The target is a thermostable hemolysin from Hyphomicrobiales, or possibly one domain of it: MRVTIIPRNDDLRLRAEKLIAEVYARHYAARITTFPDTLVSRIGADNAIDCAAGLRFAADGFFSEVYLDAPVDVLLSALRRHPVRRGKIFEVTSLASRAPQLVGSFLRKIIACGEAAGFEWAVFTATAPLKALLERLNLPLAPLADADRSRVANPEAWGSYYTLAPRVYAVHRDGIGACMGRQARASAHG

The starting binder is a nanobody: QVQLQESGGGLVQAGGSLRLSCAASGSISSIIFEGWYRQAPGKQRELLASITYSGRTYYADSVKDRFTISRDNAKNTVYLQINSLKPEDTAVYYCNSLVILRNLDLEGYWGQGTQVTVSS

Modelled complex:
């Protein structure tokens, strides 16, 4: 599976933005016009973009924190009963796929690469259908909060998104290693 | 494949400064995230600073006023300026990155580390 990055001025950037906007329009009647600085995408055999997602790091701020009553690192620290450092968290946003069967492997690749690069937690907001799909793929999700539409500035732009009971979830690297068979971790010990 | 090579470490007196470099080489299309860590003997590897593709920076509270991360995109090199060094800063310093390869694969990499030793 090929997962590619999208530089700011790359032609692939615009194609990934288009996929995200089209998927959200088709599924939710949403009008998504802003995107994270960093997009990643899955390139299919026909050289088309099959999946796309945004990545946000601590320096970017985390969009899902709009739904939380405290910073995500504070909530995760309480959940784990030991310090979780904000710089070791990244967020996956704007997840879009042409087909549901591709989304699990795409998200798992992103999270595994983050783990290999020293991140310990991935955070994202997922609708109930997406959460159910990820659970069938044995991704261990820790719920943090309901994604209440009243917390965003322009909920109308999201169409019917909030009718699908979205929630904020986190995944710890140890759960990813168990799920994915651990090959990506060999370089972290060397 | 990609290699990250740290340099600029060494022995320095307390109060001194060093500039650490992390040069990335190999089949790189772009670098979307770079970080500096350190690990003292018997301790966990600690994140110090990071810089994103767009140039946004993050610093751990423990080093915020003394350390500065910067990047030279033409050289695929990230720097960590470490000032007002204390004996407690003695550690091996590592860089890491999240990279897109020219074959369009997404991968994470670590360097081998560079030793910083601060004498009193």
């Amino acid at each position: 599976m090929r997962v590619t990055i999208i530089p700011r001025n790359d032609d692939l950037r615009l194609r990934a933005e288009k996929l995200i906007a089209e998927v959200y329009a088709r599924h939710y009647a949403a009008r998504i016009t802003t995107f994270p600085d960093t997009l990643v995408s899955r390139i299919g055999a026909d050289n088309a973009i099959d999946c796309a997602a945004g990545l946000r790091f601590a320096a970017d701020g985390f969009f899902s924190e709009v739904y939380l009553d405290a910073p995500v690192d504070v909530l995760l620290s309480a959940l784990r009963r030991h310090p979780v450092r904000r710089g070791k968290i990244f967020e996956v946003t704007s997840l879009a796929s042409r087909a549901p069967q591709l989304v699990g492997s795409f998200l798992r690749k992103i999270i595994a690469c983050g783990e290999a690069a020293g991140f310990e937690w991935a955070v994202f907001t997922a609708t109930a259908p997406l959460k159910a799909l990820l659970e069938r793929l044995n991704l261990p999700l820790a719920p943090l909060a309901d994604a209440d539409r009243s917390r965003v500035a322009n909920p109308e732009a999201w169409g019917s998104y909030y009718t699908l009971a979205p929630r904020v979830y986190a995944v710890h690297r140890d759960g990813i290693g168990a799920c994915m068979g651990r090959q990506a971790r060999a370089s972290a010990h060397g | 494949q990609v290699q990250l090579q740290e340099s600029g470490g060494g022995l320095v007196q307390a109060g001194g400064s060093l500039r650490l470099s992390c040069a990335a080489s190999g089949s790189i299309s772009s670098i979307i995230f770079e970080g500096w860590y350190r690990q003292a003997p018997g301790k966990q590897r600690e994140l110090l600073a990071s810089i994103t593709y767009s140039g946004r920076t993050y610093y751990a509270d423990s080093v915020k006023d003394r350390f500065t991360i910067s990047r030279d995109n033409a050289k695929n090199t990230v720097y960590l300026q470490i000032n007002s060094l204390k004996p407690e800063d003695t550690a091996v310093y590592y860089c890491n990155s999240l990279v897109i390869l020219r074959n369009l694969d997404l991968e994470g990499y670590w360097g081998q580390g560079t030793q910083v030793t601060v004498s009193s």

The site combines a strand running through target Val3, Thr4 and Ile5, the aromatics Phe57 and Phe119, the acids Asp37 and Asp60, and a helix carrying Lys109, Cys113 and Ala117. Numbering is sequential along each chain, with no antibody scheme. Every structure and binding effect here comes from computation rather than measurement. Each variant is built on and compared with the incumbent, the best design so far.

How does Arg56Glu alter the way the binder recognises the target? Predicted recognition worsens sharply. In CDR2, Arg56 forms salt bridges with target Asp37 and Asp60 and lies against Ala59. With glutamate, no reliable bound arrangement emerges, probably because a negative charge now faces those acids.

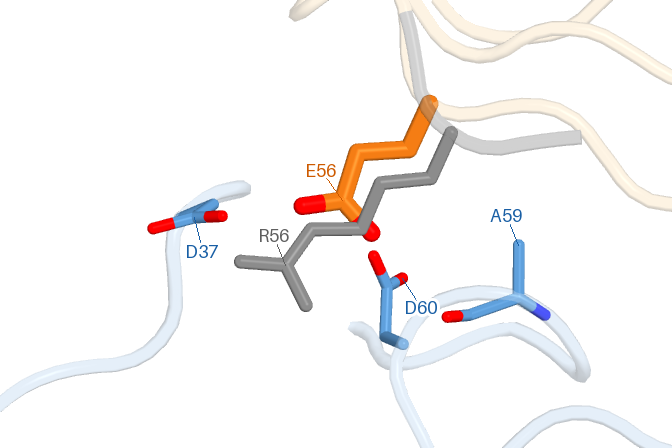
Arg56Glu beside target Asp37, Ala59 and Asp60, with the old side chain gray, the new one orange and target residues blue. In every panel, a dashed line is a polar contact in that particular model; the description keeps to bonds found in a majority of the models.

Evaluate Ser30Glu: better binder, worse binder, or equivalent? Equivalent, by prediction. This CDR1 serine grazes target Ile5, while the longer glutamate rests against Ile5 and Pro7. The added contact brings no evident benefit, so serine stays.

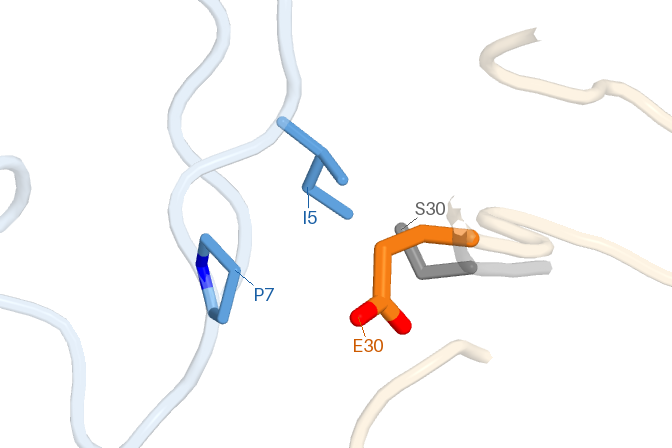
Ser30Glu with target Ile5 and Pro7.

Is the variant with Phe33Trp and Arg56Tyr predicted to bind worse than the incumbent? Yes, far worse. In CDR1, tryptophan keeps phenylalanine's contacts with target Phe57 and Phe119. Tyr56 still meets target Ala59 but gives up the salt bridges. The lost charge is a likely cause, though the bulkier tryptophan may contribute.

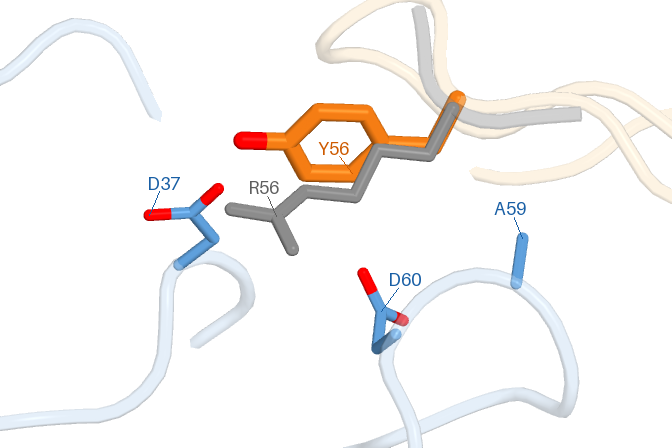
Arg56Tyr with target Asp37, Ala59 and Asp60.

What does Phe33His do to recognition? It improves in the prediction. Histidine sits against the same target rings, Phe57 and Phe119, and the binder's framework Trp110 gains contact with target Gly118. A smaller, more polar ring may suit this spot, although the contacts do not establish why. His33 is carried forward.

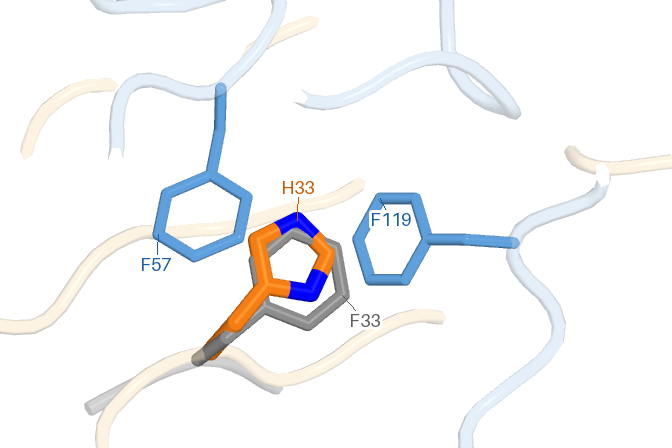
Phe33His with target Phe57 and Phe119.

Does Thr57Asn make a better, worse or equivalent binder? An equivalent one, as modelled. Either CDR2 side chain only brushes target Ala59. The variant shows a salt bridge from binder Glu107 to target Lys109, without an overall advantage, and threonine remains.

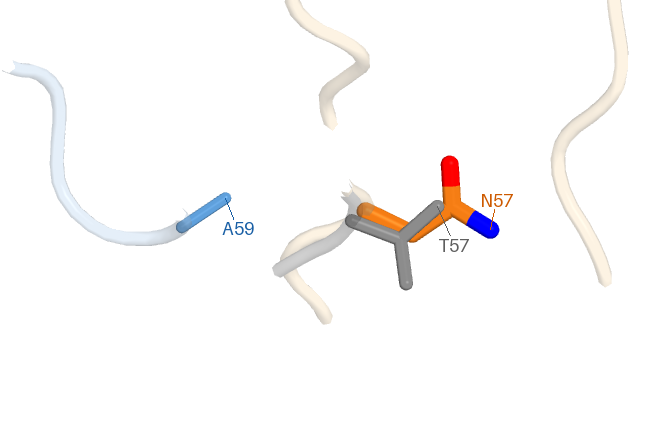
Thr57Asn with target Ala59.

Is the variant with Ile100Asn and Gly108Met expected to bind worse than the incumbent? Yes, much worse. In CDR3, Ile100 lies along target Val3, Thr4 and Ile5, while Gly108 skims the target helix at Cys113, Ala116 and Ala117. The variant cannot be placed with confidence. Lost hydrophobic contact and crowding by methionine are both plausible reasons.

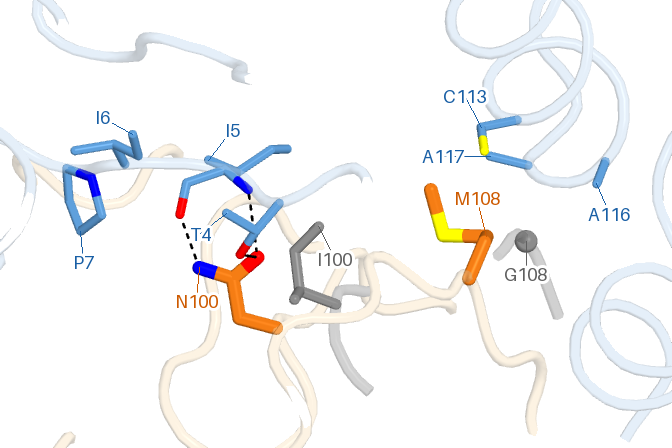
Ile100Asn and Gly108Met with target residues including Thr4, Ile5, Cys113 and Ala117.

How do Tyr53Trp and Leu98His together alter recognition? It is predicted to deteriorate greatly. Tyr53 in CDR2 contacts target Ile5 and Pro7, and Leu98 in CDR3 covers target Cys113 and Ala117. No dependable complex emerges afterwards. The larger ring may fit poorly, or polar histidine may be unsuited to that nonpolar helix face.

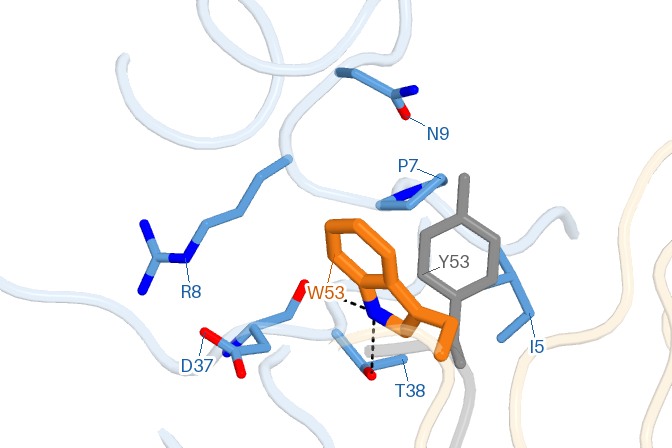
Tyr53Trp with target residues including Ile5, Pro7 and Asp37.

Evaluate Ile100Asn alone: better, worse, or equivalent? A worse binder, by prediction. Asparagine hydrogen-bonds to target Thr4 and the Ile5 backbone and still leans on Ile5, but loses isoleucine's packing against Val3 and Thr4. Binder Tyr53 and Ser54 also lose contacts. The new bonds may not repay the cost of taking an amide out of water. This setback is milder than the earlier pair's, suggesting that Gly108Met added harm there.

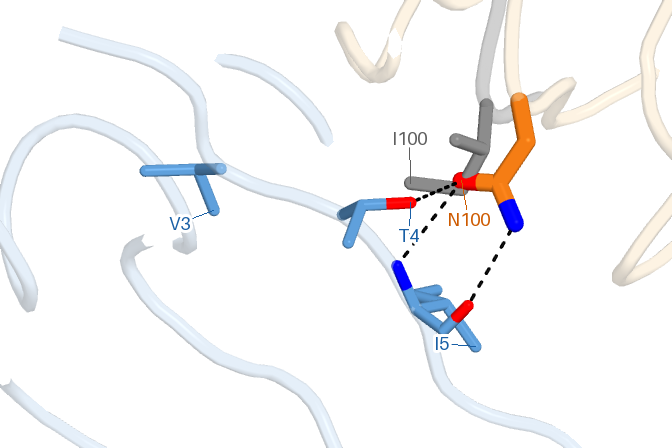
Ile100Asn with target Val3, Thr4 and Ile5.

Is the Asp105Trp variant worse at binding than the incumbent? Yes, it is computed to be worse. This CDR3 aspartate pairs with target Lys109, whereas tryptophan lies against target Met1 and Arg2. That surface seems a poor exchange for the charge pair, even with binder Glu107 bridging to Lys109 in this variant.

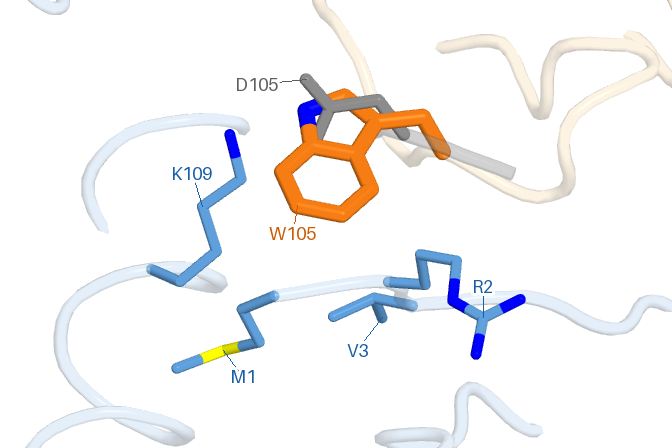
Asp105Trp with target Met1, Arg2, Val3 and Lys109.

How does recognition change with Leu104Phe and Leu106Ser? It worsens greatly in the prediction. In CDR3, Leu104 touches target Arg2 and pairs backbones with Val3, whereas the Phe104 backbone bonds to target Thr4. Leu106 covers target Val3 and Cys113 and bonds through its backbone to Lys109, but serine meets only Ile5. Binder Leu98 also loses target Cys113. Removing a hydrophobic link between strand and helix may be the main cost, though neither substitution is tested alone.

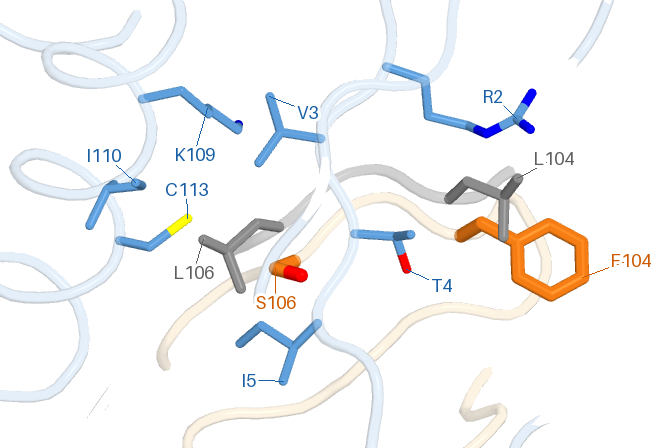
Leu106Ser and Leu104Phe with target residues including Arg2, Val3, Lys109 and Cys113.

Evaluate Ile32Asn with Leu104Gly: better, worse, or equivalent? A better binder, as modelled. In CDR1, Asn32 keeps isoleucine's contact with target Ile5 but not Phe57. Gly104 trades target Arg2 and Val3 for a backbone hydrogen bond to Thr4. Meanwhile, binder Asn96 settles against target Ala117 and bonds to the backbones of Ala116 and Gly118, while binder Arg45, Tyr53 and Ser54 lose contacts. Glycine's flexibility may let CDR3 reseat, but the credit belongs to the pair, and both enter the incumbent.

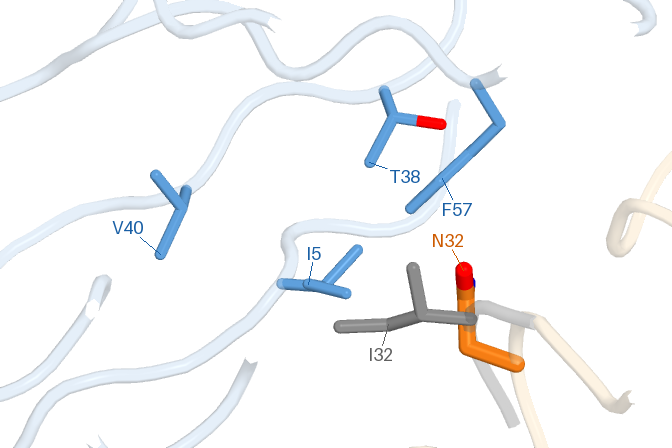
Ile32Asn with target Ile5, Thr38, Val40 and Phe57.

Is the variant with His33Ile and Leu106Tyr predicted to bind worse than the incumbent? Yes, by a wide margin. His33 rests on target Phe57 and Phe119. Leu106 contacts target Ile5 and Cys113, with its backbone bonded to Val3 and Lys109. The variant has no trustworthy bound structure, so a lost ring at 33 and excess bulk at 106 remain conjectures.

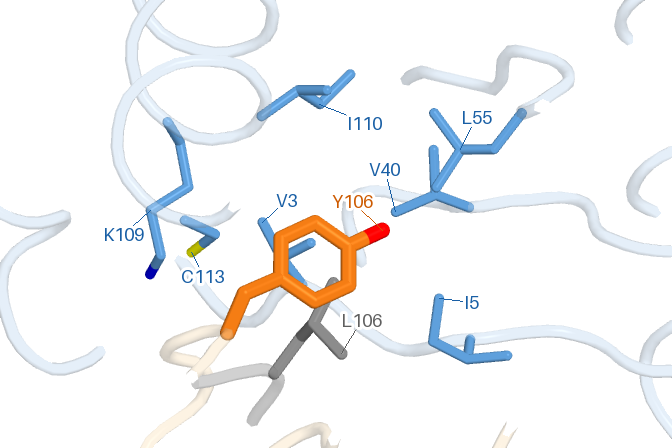
Leu106Tyr with target residues including Val3, Ile5, Lys109 and Cys113.

How does Ile100Asn alter recognition on the present incumbent? Predicted recognition worsens again. Isoleucine here contacts only target Ile5. Asparagine keeps that contact, adds Thr4 and makes the same hydrogen bonds as before, but binder Asn96 loses its bonds to target Ala116 and Gly118. Across both backgrounds, position 100 appears to prefer the hydrophobic side chain.

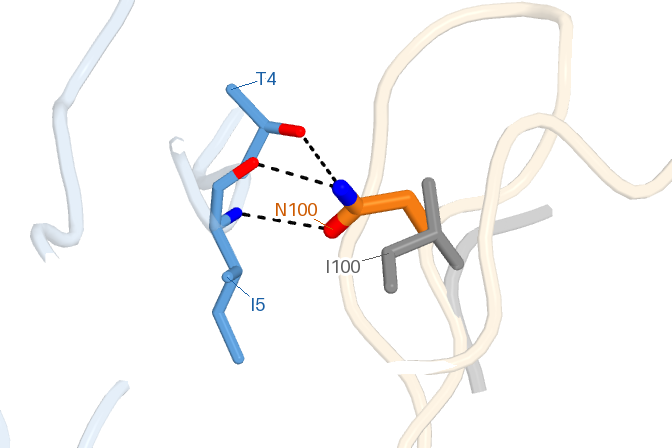
Ile100Asn with target Thr4 and Ile5.

Does Arg56Lys give a better, worse or equivalent binder? Equivalent, by prediction. Lysine preserves the salt bridges to target Asp37 and Asp60 and the contact with Ala59. Taken with the glutamate and tyrosine variants, this suggests that positive charge matters more than its exact shape. The incumbent keeps arginine.

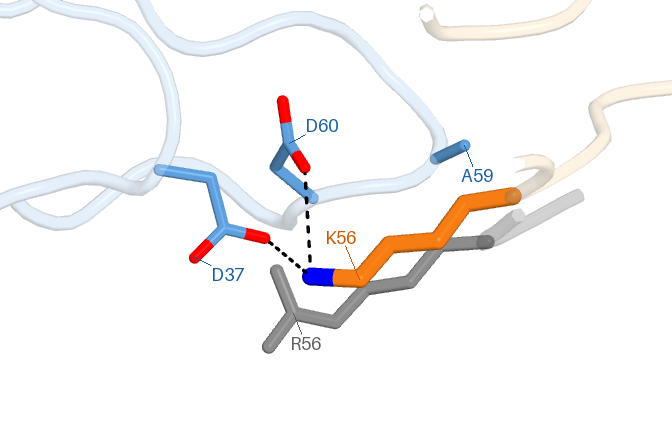
Arg56Lys with target Asp37, Ala59 and Asp60.

Is the variant with Arg56Lys and Tyr109Leu expected to bind worse than the incumbent? No, it is predicted to be better. Lysine again holds the target's acids, and Leu109 in CDR3, like the tyrosine, scarcely reaches target Ala116. Binder Leu106 gains packing against target Val3, while framework Tyr37 loses its bond to target Gly118. Since lysine alone made little difference, Tyr109Leu seems responsible, by itself or with lysine, though its own contact does not explain why. Both are kept.

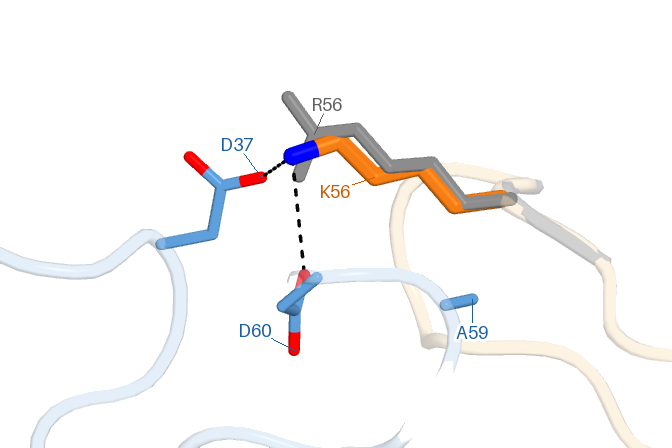
Arg56Lys in the paired variant, with target Asp37, Ala59 and Asp60.

How does Thr57Met affect recognition? It is essentially unchanged in the prediction. Methionine, like threonine, only grazes target Ala59, and an added contact between binder Lys56 and target Asp60 makes little difference. Threonine stays.

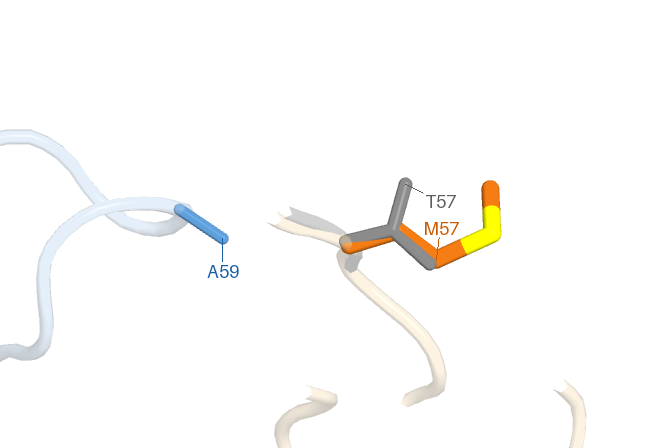
Thr57Met with target Ala59.

Evaluate Asn32Val with Thr52Asn: better, worse, or equivalent? A worse binder, as computed. Val32 keeps target Ile5 and adds Phe57. In CDR2, Asn52 retains threonine's contact with target Phe57 and adds a hydrogen bond to Asp60. Yet binder Asn96 exchanges its hold on target Ala116, Ala117 and Gly118 for a bond to the Ala117 backbone. That shift may outweigh the local gains, and either substitution could cause it.

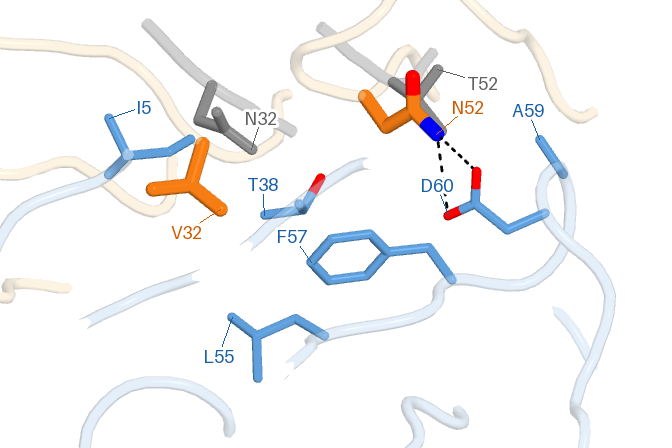
Asn32Val and Thr52Asn with target residues including Ile5, Phe57 and Asp60.

Is the variant with Ser97Leu and Gly108Lys predicted to bind worse than the incumbent? Yes, far worse. Both small CDR3 residues lie lightly against the target helix, Ser97 by Ala117 and Gly108 by Cys113, Ala116 and Ala117. With larger replacements, no convincing complex forms. Crowding is a reasonable inference that also fits Gly108Met, although position 108 is never changed alone.

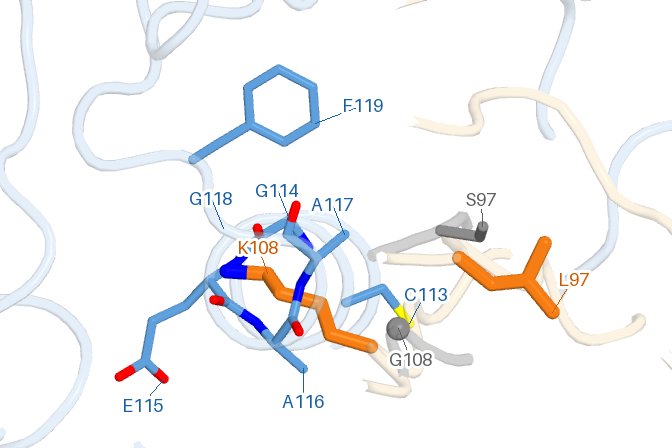
Gly108Lys and Ser97Leu laid onto the incumbent's pose, with target Cys113 through Phe119.

The best design overall carries Ile32Asn, Phe33His, Arg56Lys, Leu104Gly and Tyr109Leu. It is predicted to bind far better than the starting nanobody, and its interface is modelled with confidence.

Its sequence is: QVQLQESGGGLVQAGGSLRLSCAASGSISSINHEGWYRQAPGKQRELLASITYSGKTYYADSVKDRFTISRDNAKNTVYLQINSLKPEDTAVYYCNSLVILRNGDLEGLWGQGTQVTVSS

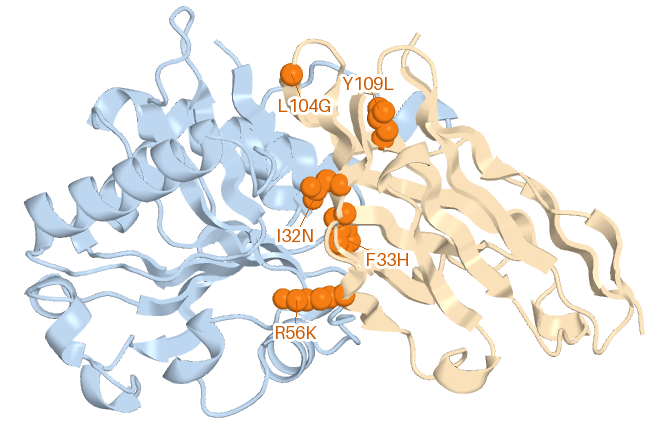
The whole final complex, with the target pale blue, the binder pale orange and side chains that differ from the start as orange spheres.

What, then, does this target want from a binder? The predictions favor complementary charges: lysine or arginine at binder position 56 for target Asp37 and Asp60, and an acid at 105, alongside Glu107, for target Lys109. They favor aliphatic side chains at binder positions 98, 100 and 106, over the target surface around Val3, Ile5, Cys113 and Ala117, and histidine at 33 against target Phe57 and Phe119. In the best model, binder Asn96 bonds to the target backbone at the helix's end, and Tyr58 does so at target Gly87, though neither is varied. Asn32 with Gly104 is favored as a pair, as is Leu109 alongside Lys56, while positions 30 and 57 seem indifferent to the substitutions tried.

The predictions argue against removing the charges at 56 and 105 or trading Ile100 for hydrogen bonds. Less certainly, because the substitutions come in pairs, they also discourage bulk at 97 and 108 and polar or aromatic replacements for the leucines at 98 and 106.